A histidine sits amid the helices of this site on a DUF721 domain-containing protein from the FCB group, beside a second histidine and a surface rich in leucine and isoleucine. The binder is a 64-residue, three-helix minibinder. Every structure and outcome here comes from prediction, and none from a binding experiment.

Target sequence: MSLTSREDDARRSRHIVTLGEGISRCLRGLGIEDKHREQHALLAFQSVVGELVGQAVAENVEAKEIRKGELVVMVRQDALRHRLLFERDRIQNCLNEAAGGNVVRSIRFWR

Starting binder: SARREMIRLLRRLERRLRRRGDRGNANLVSHLAKEFASEGGRVMSPDEIAEYAEELRIIAEILQ

In silico complex, binder last:
């Protein structure tokens, strides 16, 4: 079935929204752009720690949440906590790169 | 398939938005699901579909 030139123009106008643009509109409309970036940072945490500190360390550390720019990290072993503190700035930078924004401004360690 | 999984994710997101009373975003997502089922899913590679599916899972997680 062929479309008229007028119908083609109207159809193209209504169908210009790609899946990516639709997702972007949804994020903006929900006001969750920052929360979305935070989730990307949380999801990247294990691979970032594995790369910078080692996979064995990464398996003993867990990112719990980000609240007002503070990343809460669970780590029981004092030695691992010290290693993470040494790498704190590098971890923070890599997480923010993965998130596409400055969503991690500090890191707090919890037992 | 990747295509079916995307449609399931979009419909799940639509339902969550309607339960929250967000009819505008629910209608947008419903439109995206229809367009994907008719045209978008056929022209996207599985890698592109997987990438957007991840974004939708993140949005759904936030809305929980």
């Amino acid at each position: 079935m062929s479309l008229t030139s007028r119908e083609d123009d109207a159809r193209r106008s209504r169908h210009i929204v790609t899946l990516g643009e639709g997702i972007s509109r949804c994020l903006r409309g929900l006001g969750i752009e920052d929360k979305h970036r935070e989730q990307h940072a949380l999801l990247a945490f294990q691979s970032v720690v594995g790369e910078l500190v080692g996979q064995a360390v990464a398996e003993n550390v867990e990112a719990k949440e980000i609240r007002k720019g503070e990343l809460v990290v669970m780590v029981r072993q004092d030695a691992l906590r010290h290693r993470l503190l040494f790498e704190r700035d590098r971890i923070q930078n890599c997480l923010n790169e993965a998130a596409g924004g400055n969503v991690v401004r500090s890191i707090r360690f919890w037992r | 398939s990747a295509r079916r999984e995307m449609i399931r994710l979009l419909r799940r997101l639509e339902r969550r938005l309607r339960r929250r009373g967000d009819r505008g975003n629910a209608n947008l997502v419903s439109h995206l699901a229809k367009e994907f089922a008719s045209e978008g899913g056929r022209v996207m590679s599985p890698d592109e579909i997987a990438e957007y599916a991840e974004e939708l899972r993140i949005i759904a997680e936030i809305l929980q």

The binder's third helix supplies most of the starting interface, running from Y52, beside target L19, to I62, beside target I32 and K35. Each variant is made from, and compared with, the parent sequence, meaning the best design so far.

The paired substitution E35->Q/I62->V seems to hurt predicted binding. Binder I62 lies against target I32, K35, H36 and Q39, and the shorter valine keeps only I32 and K35. Q35 remains peripheral, while the salt bridge from binder E39 to target R11 disappears. Reduced packing is a plausible cause, though neither substitution is isolated.

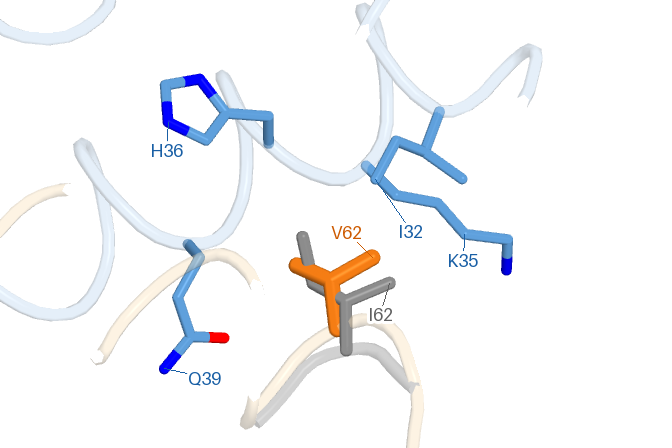
I62->V beside target I32, K35, H36 and Q39, with the old side chain gray, the new one orange and target residues blue. Only one of the repeated predictions is pictured each time, with dashes for its possible hydrogen bonds; the text follows the consensus of the predictions, so the two can differ.

E55->Q/L56->I probably leaves the binder holding the target far less tightly. In the parent's third helix, E55 hydrogen-bonds to target H36 and H40, and L56 rests on target I23. The variant removes a charge and moves a side-chain branch next to the backbone, and it cannot be placed reliably on the target.

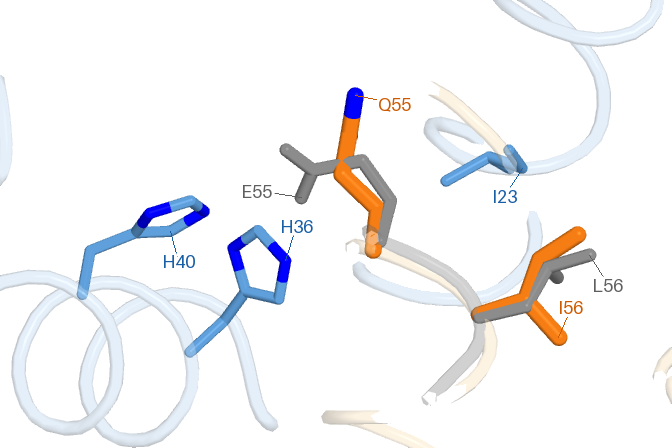
E55->Q/L56->I laid onto the parent's pose, with target I23, H36 and H40.

Engineered into the parent sequence, L32->F/I62->K greatly loosens predicted binding, leaving the pose uncertain. Binder L32, in the second helix, normally meets target L19 and G22, where a ring may be too bulky. Lysine at 62 would bring a positive charge near target I32 and K35. Either could be responsible.

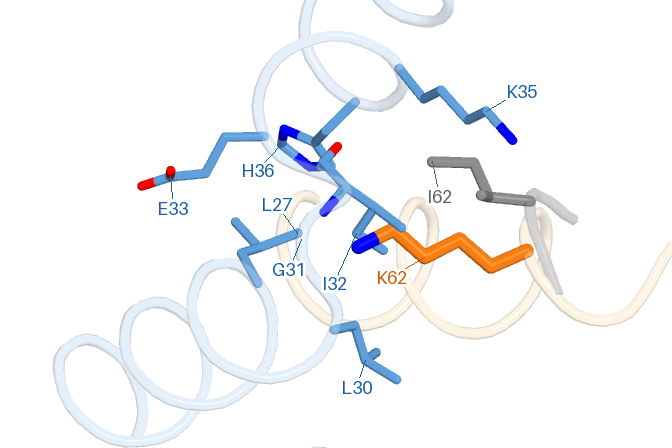
I62->K laid onto the parent's pose, with target residues including I32, K35 and H36.

The M6->W/E55->R variant has a far looser modelled hold than its parent, and no dependable pose. M6, in the binder's first helix, only grazes target L19. Arginine at 55 reverses the charge facing the target histidines and cannot accept hydrogen bonds as glutamate does, although the bulky tryptophan may also contribute.

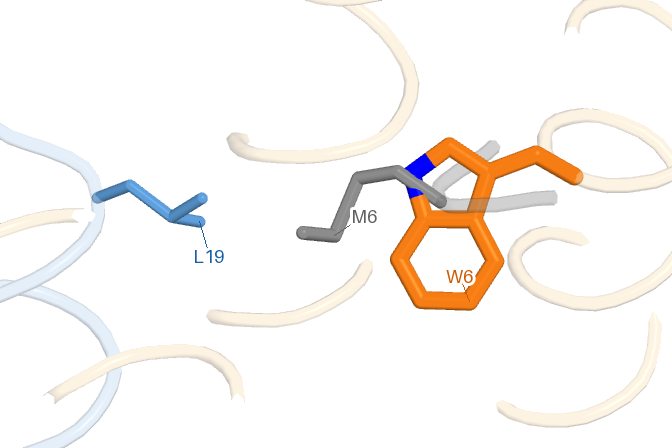
M6->W laid onto the parent's pose, near target L19.

With E55->Q alone, predicted binding worsens sharply and the pose again becomes uncertain. Glutamine has nearly the shape of glutamate but no charge, which suggests that this parent relies on the carboxylate's interaction with target H36 and H40. The substitution could by itself explain the result for E55->Q/L56->I.

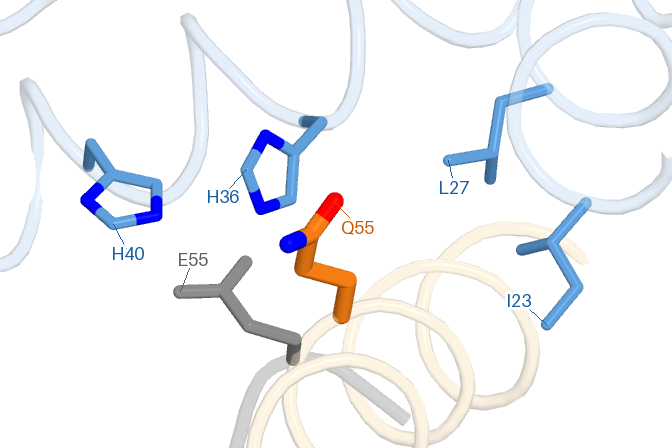
E55->Q with target I23, L27, H36 and H40.

The binder carrying M44->I underperforms its parent in computed binding. M44 extends from a loop to lie against target L19, which the shorter, branched isoleucine only brushes. Reach seems useful here, though the link from binder E39 to target R11 is also lost.

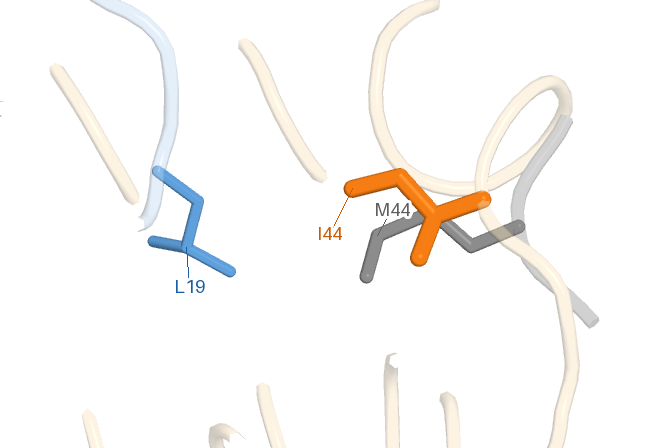
M44->I beside target L19.

Y52->Q seems not to matter for predicted binding. The binder's tyrosine covers target L19, G20 and I23, and glutamine retains L19 and I23, so a ring appears optional. The salt bridge to target R11 vanishes here too, making it a doubtful explanation for the earlier losses.

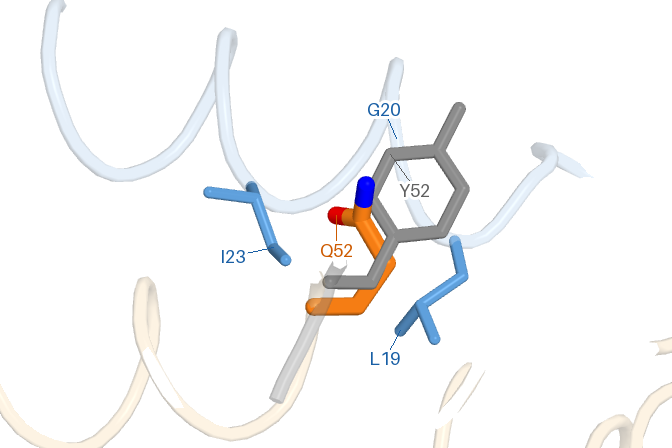
Y52->Q with target L19, G20 and I23.

N25->K/I59->L probably leaves the binder gripping much less tightly, with no trustworthy pose. Binder N25, in the second helix, skims target R25, C26, G29 and L30, so lysine might be repelled by that arginine. Binder I59 sits on target L27, where leucine would present a different shape. The effects cannot be separated.

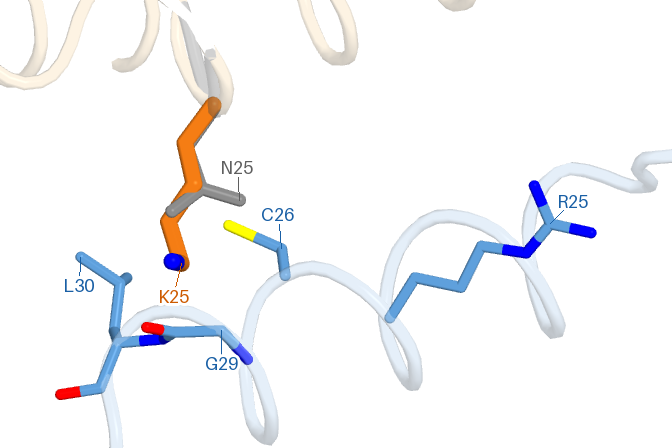
N25->K laid onto the parent's pose, with target R25, C26, G29 and L30.

Introduced into the parent, N25->S/E55->L greatly weakens modelled binding, and the binder's placement is unresolved. Serine shortens a marginal contact, while leucine's side chain cannot hydrogen-bond to target H36 or H40. Given the result for E55->Q alone, position 55 is the likelier cause.

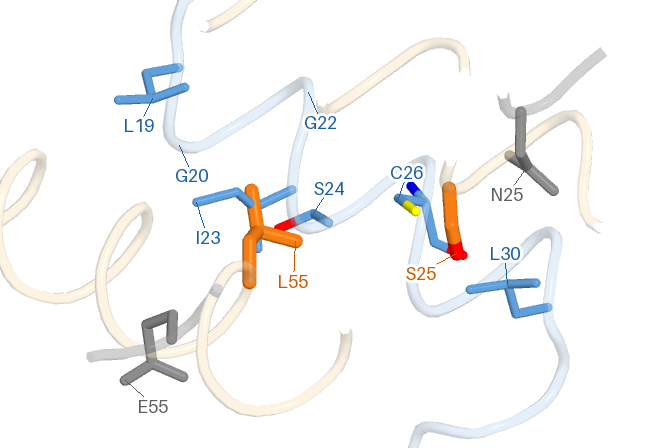
N25->S/E55->L laid onto the parent's pose, with target residues including L19, I23, C26 and L30.

Judged against the parent sequence, the I59->F variant's predicted hold is far looser. No reliable pose emerges. Phenylalanine is hydrophobic like isoleucine, so the difficulty is probably fitting a broad, rigid ring against target L27.

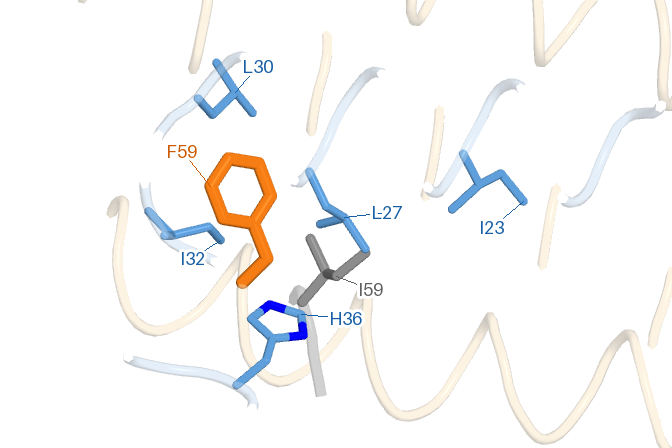
I59->F with target I23, L27, L30, I32 and H36.

With E61->M, computed binding improves. E61, in the binder's third helix, has no persistent contact with the target, and methionine makes light contact with target Q39. That small addition hardly explains the gain, and removing a charge at the edge of the interface may also matter. This variant becomes the parent sequence.

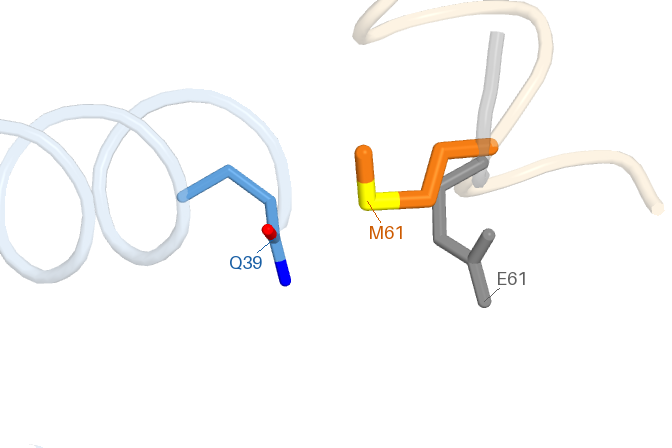
E61->M near target Q39.

The binder carrying E54->F/E55->Q outperforms this new parent in predicted binding. E54 only grazes target L43, whereas F54 lies against both H40 and L43, a suitable setting for an aromatic ring. Q55 gives up glutamate's contact with target I23 and its bond to H40, but rests against H36 and makes a backbone hydrogen bond with it.

E55->Q was very damaging in the starting design, so its effect appears to depend on its neighbours. F54 may compensate, but it is never tested alone, and M61 is now present too. Both substitutions join M61 in the parent sequence.

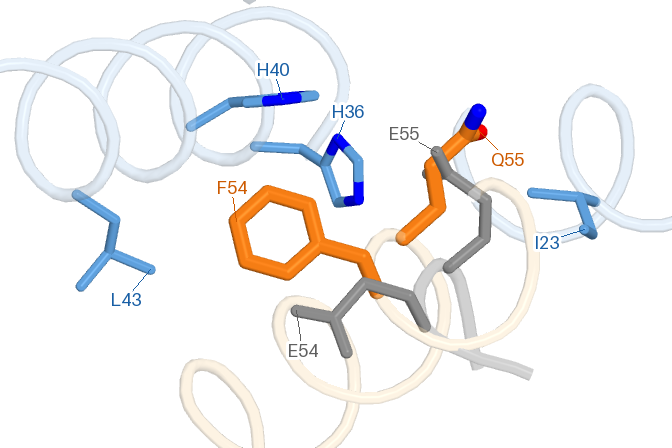
E54->F/E55->Q with target I23, H36, H40 and L43.

A50->E seems to hurt predicted binding badly, leaving no well-defined pose. A50 lies in the binder's third helix without steady target contact, so the contacts offer no explanation. The added charge might disturb the binder's own structure.

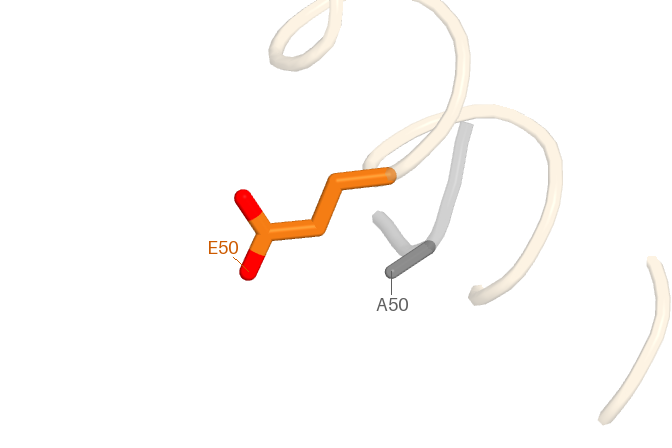
A50->E laid onto the parent's pose, with no target residue close enough to draw.

Y52->G/I59->M probably leaves the binder far less tightly attached. Glycine removes the side chain covering target L19, G20 and I23 and tends to destabilize helices. Methionine at 59 keeps target L27 but exchanges I32 for C26. Binder Q55 gains a hydrogen bond to target H36, apparently too little to offset one or both changes.

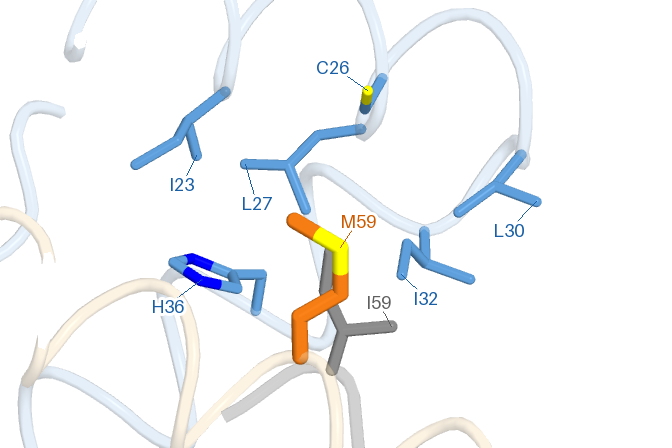
I59->M with target I23, C26, L27, L30, I32 and H36.

Built into the parent, E35->N greatly loosens modelled binding. Neither side chain at this position in the binder's second helix touches the target consistently, yet the pose shifts. The contacts do not reveal why.

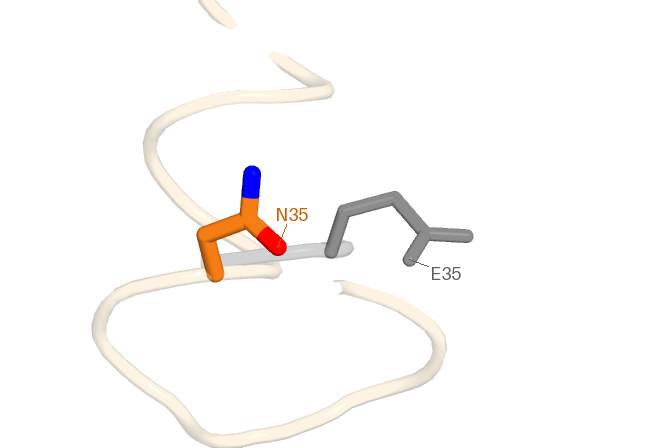
E35->N with the parent laid onto the new pose and no target residue close enough to draw.

The R16->V/D22->E variant's predicted hold is neither appreciably firmer nor looser than the parent's. Binder position 16 stays clear of the target. In a binder loop, the longer E22 settles against target L30, which D22 only brushes. The added contact brings no net gain in this pairing, and the parent is retained.

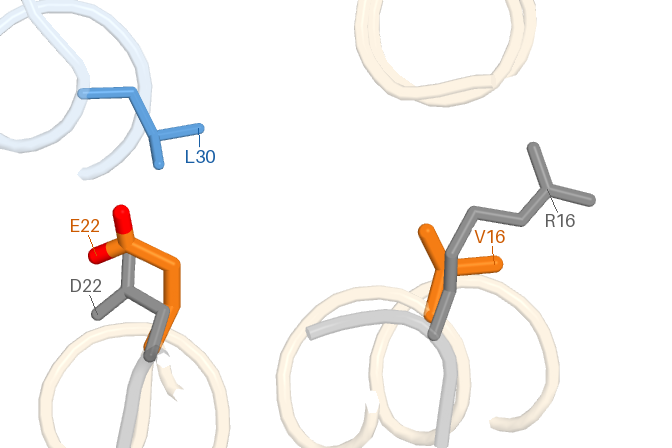
R16->V/D22->E with target L30.

With G40->S/I62->H, expected binding worsens greatly and the pose is uncertain. Histidine puts a polar ring where binder I62 meets target I32, K35 and H36, consistent with the poor results of other variants replacing I62. However, binder G40, though free of steady target contact, may give its loop needed flexibility.

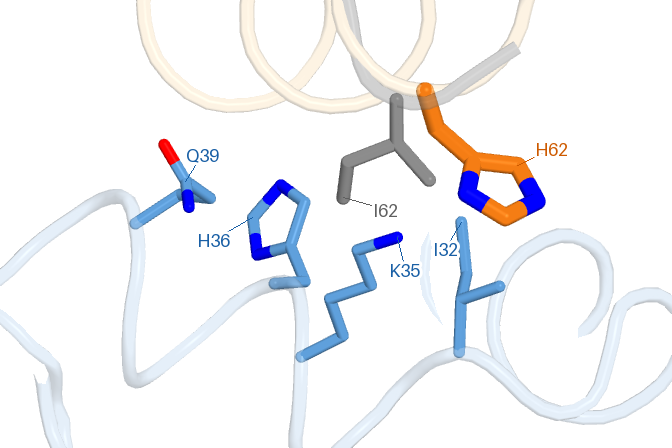
I62->H laid onto the parent's pose, with target I32, K35, H36 and Q39.

The binder carrying D22->E/E35->N roughly matches the parent in computed binding. E22 again rests on target L30, and N35 lightly touches target I16 and V17. Binder N25 gains contact with target L30, as do binder H31 and L32 with target V17. Since E35->N alone is so costly, E22 appears to compensate, perhaps by changing how the second helix sits. The parent is unchanged.

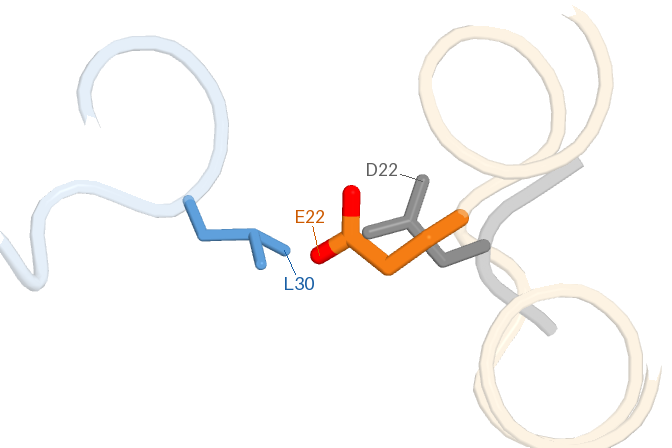
D22->E beside target L30.

I59->F, now tested in the current parent, again seems to hurt predicted binding severely. The ring keeps isoleucine's contacts with target L27 and I32 and adds C26 and L30, but binder L63 loses its contact with L30. The larger residue may crowd out its neighbour, so a wider reach need not mean a better fit.

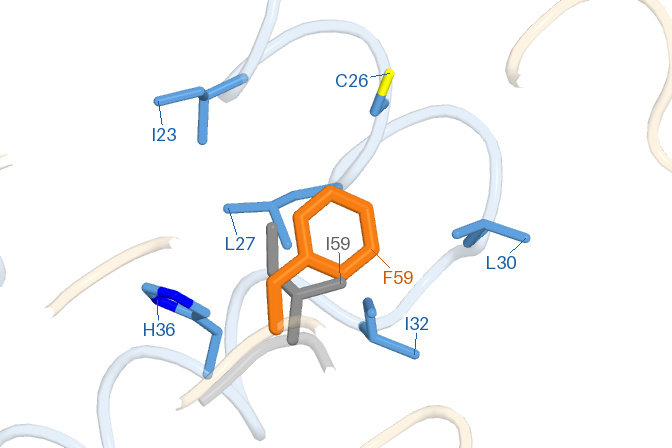
I59->F among target I23, C26, L27, L30, I32 and H36.

The best design overall carries E54->F/E55->Q/E61->M. It is predicted to bind far better than the starting design, and its interface is modelled with confidence.

Final binder: SARREMIRLLRRLERRLRRRGDRGNANLVSHLAKEFASEGGRVMSPDEIAEYAFQLRIIAMILQ

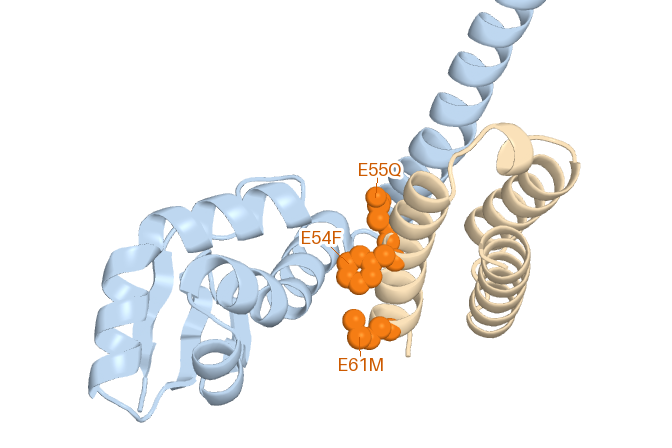
The final complex, with the target pale blue, the binder pale orange and the side chains that differ from the start as orange spheres.

For this target, the predictions favor a closely fitted, largely hydrophobic third helix. Binder L56, I59 and L63 cover target I23, L27 and L30, while I58 and I62 extend along the stretch from target I32 to L43. Isoleucine is preferred at 59 and 62, although only I59->F isolates a change at either. Position 52 accepts tyrosine or glutamine against target L19 and I23. Outside this helix, binder L17, L28 and L32 add further nonpolar contact, and methionine is favored over isoleucine at 44.

At the target histidines, the predictions favor a hydrogen-bonding residue at binder 55: glutamate in the starting context, or glutamine accompanied by F54, which lies on target H40 and L43, and M61. They argue against phenylalanine at 59, removing the charge at 55 on its own, and assuming that positions without steady target contact, such as 35 and 50, can be changed freely.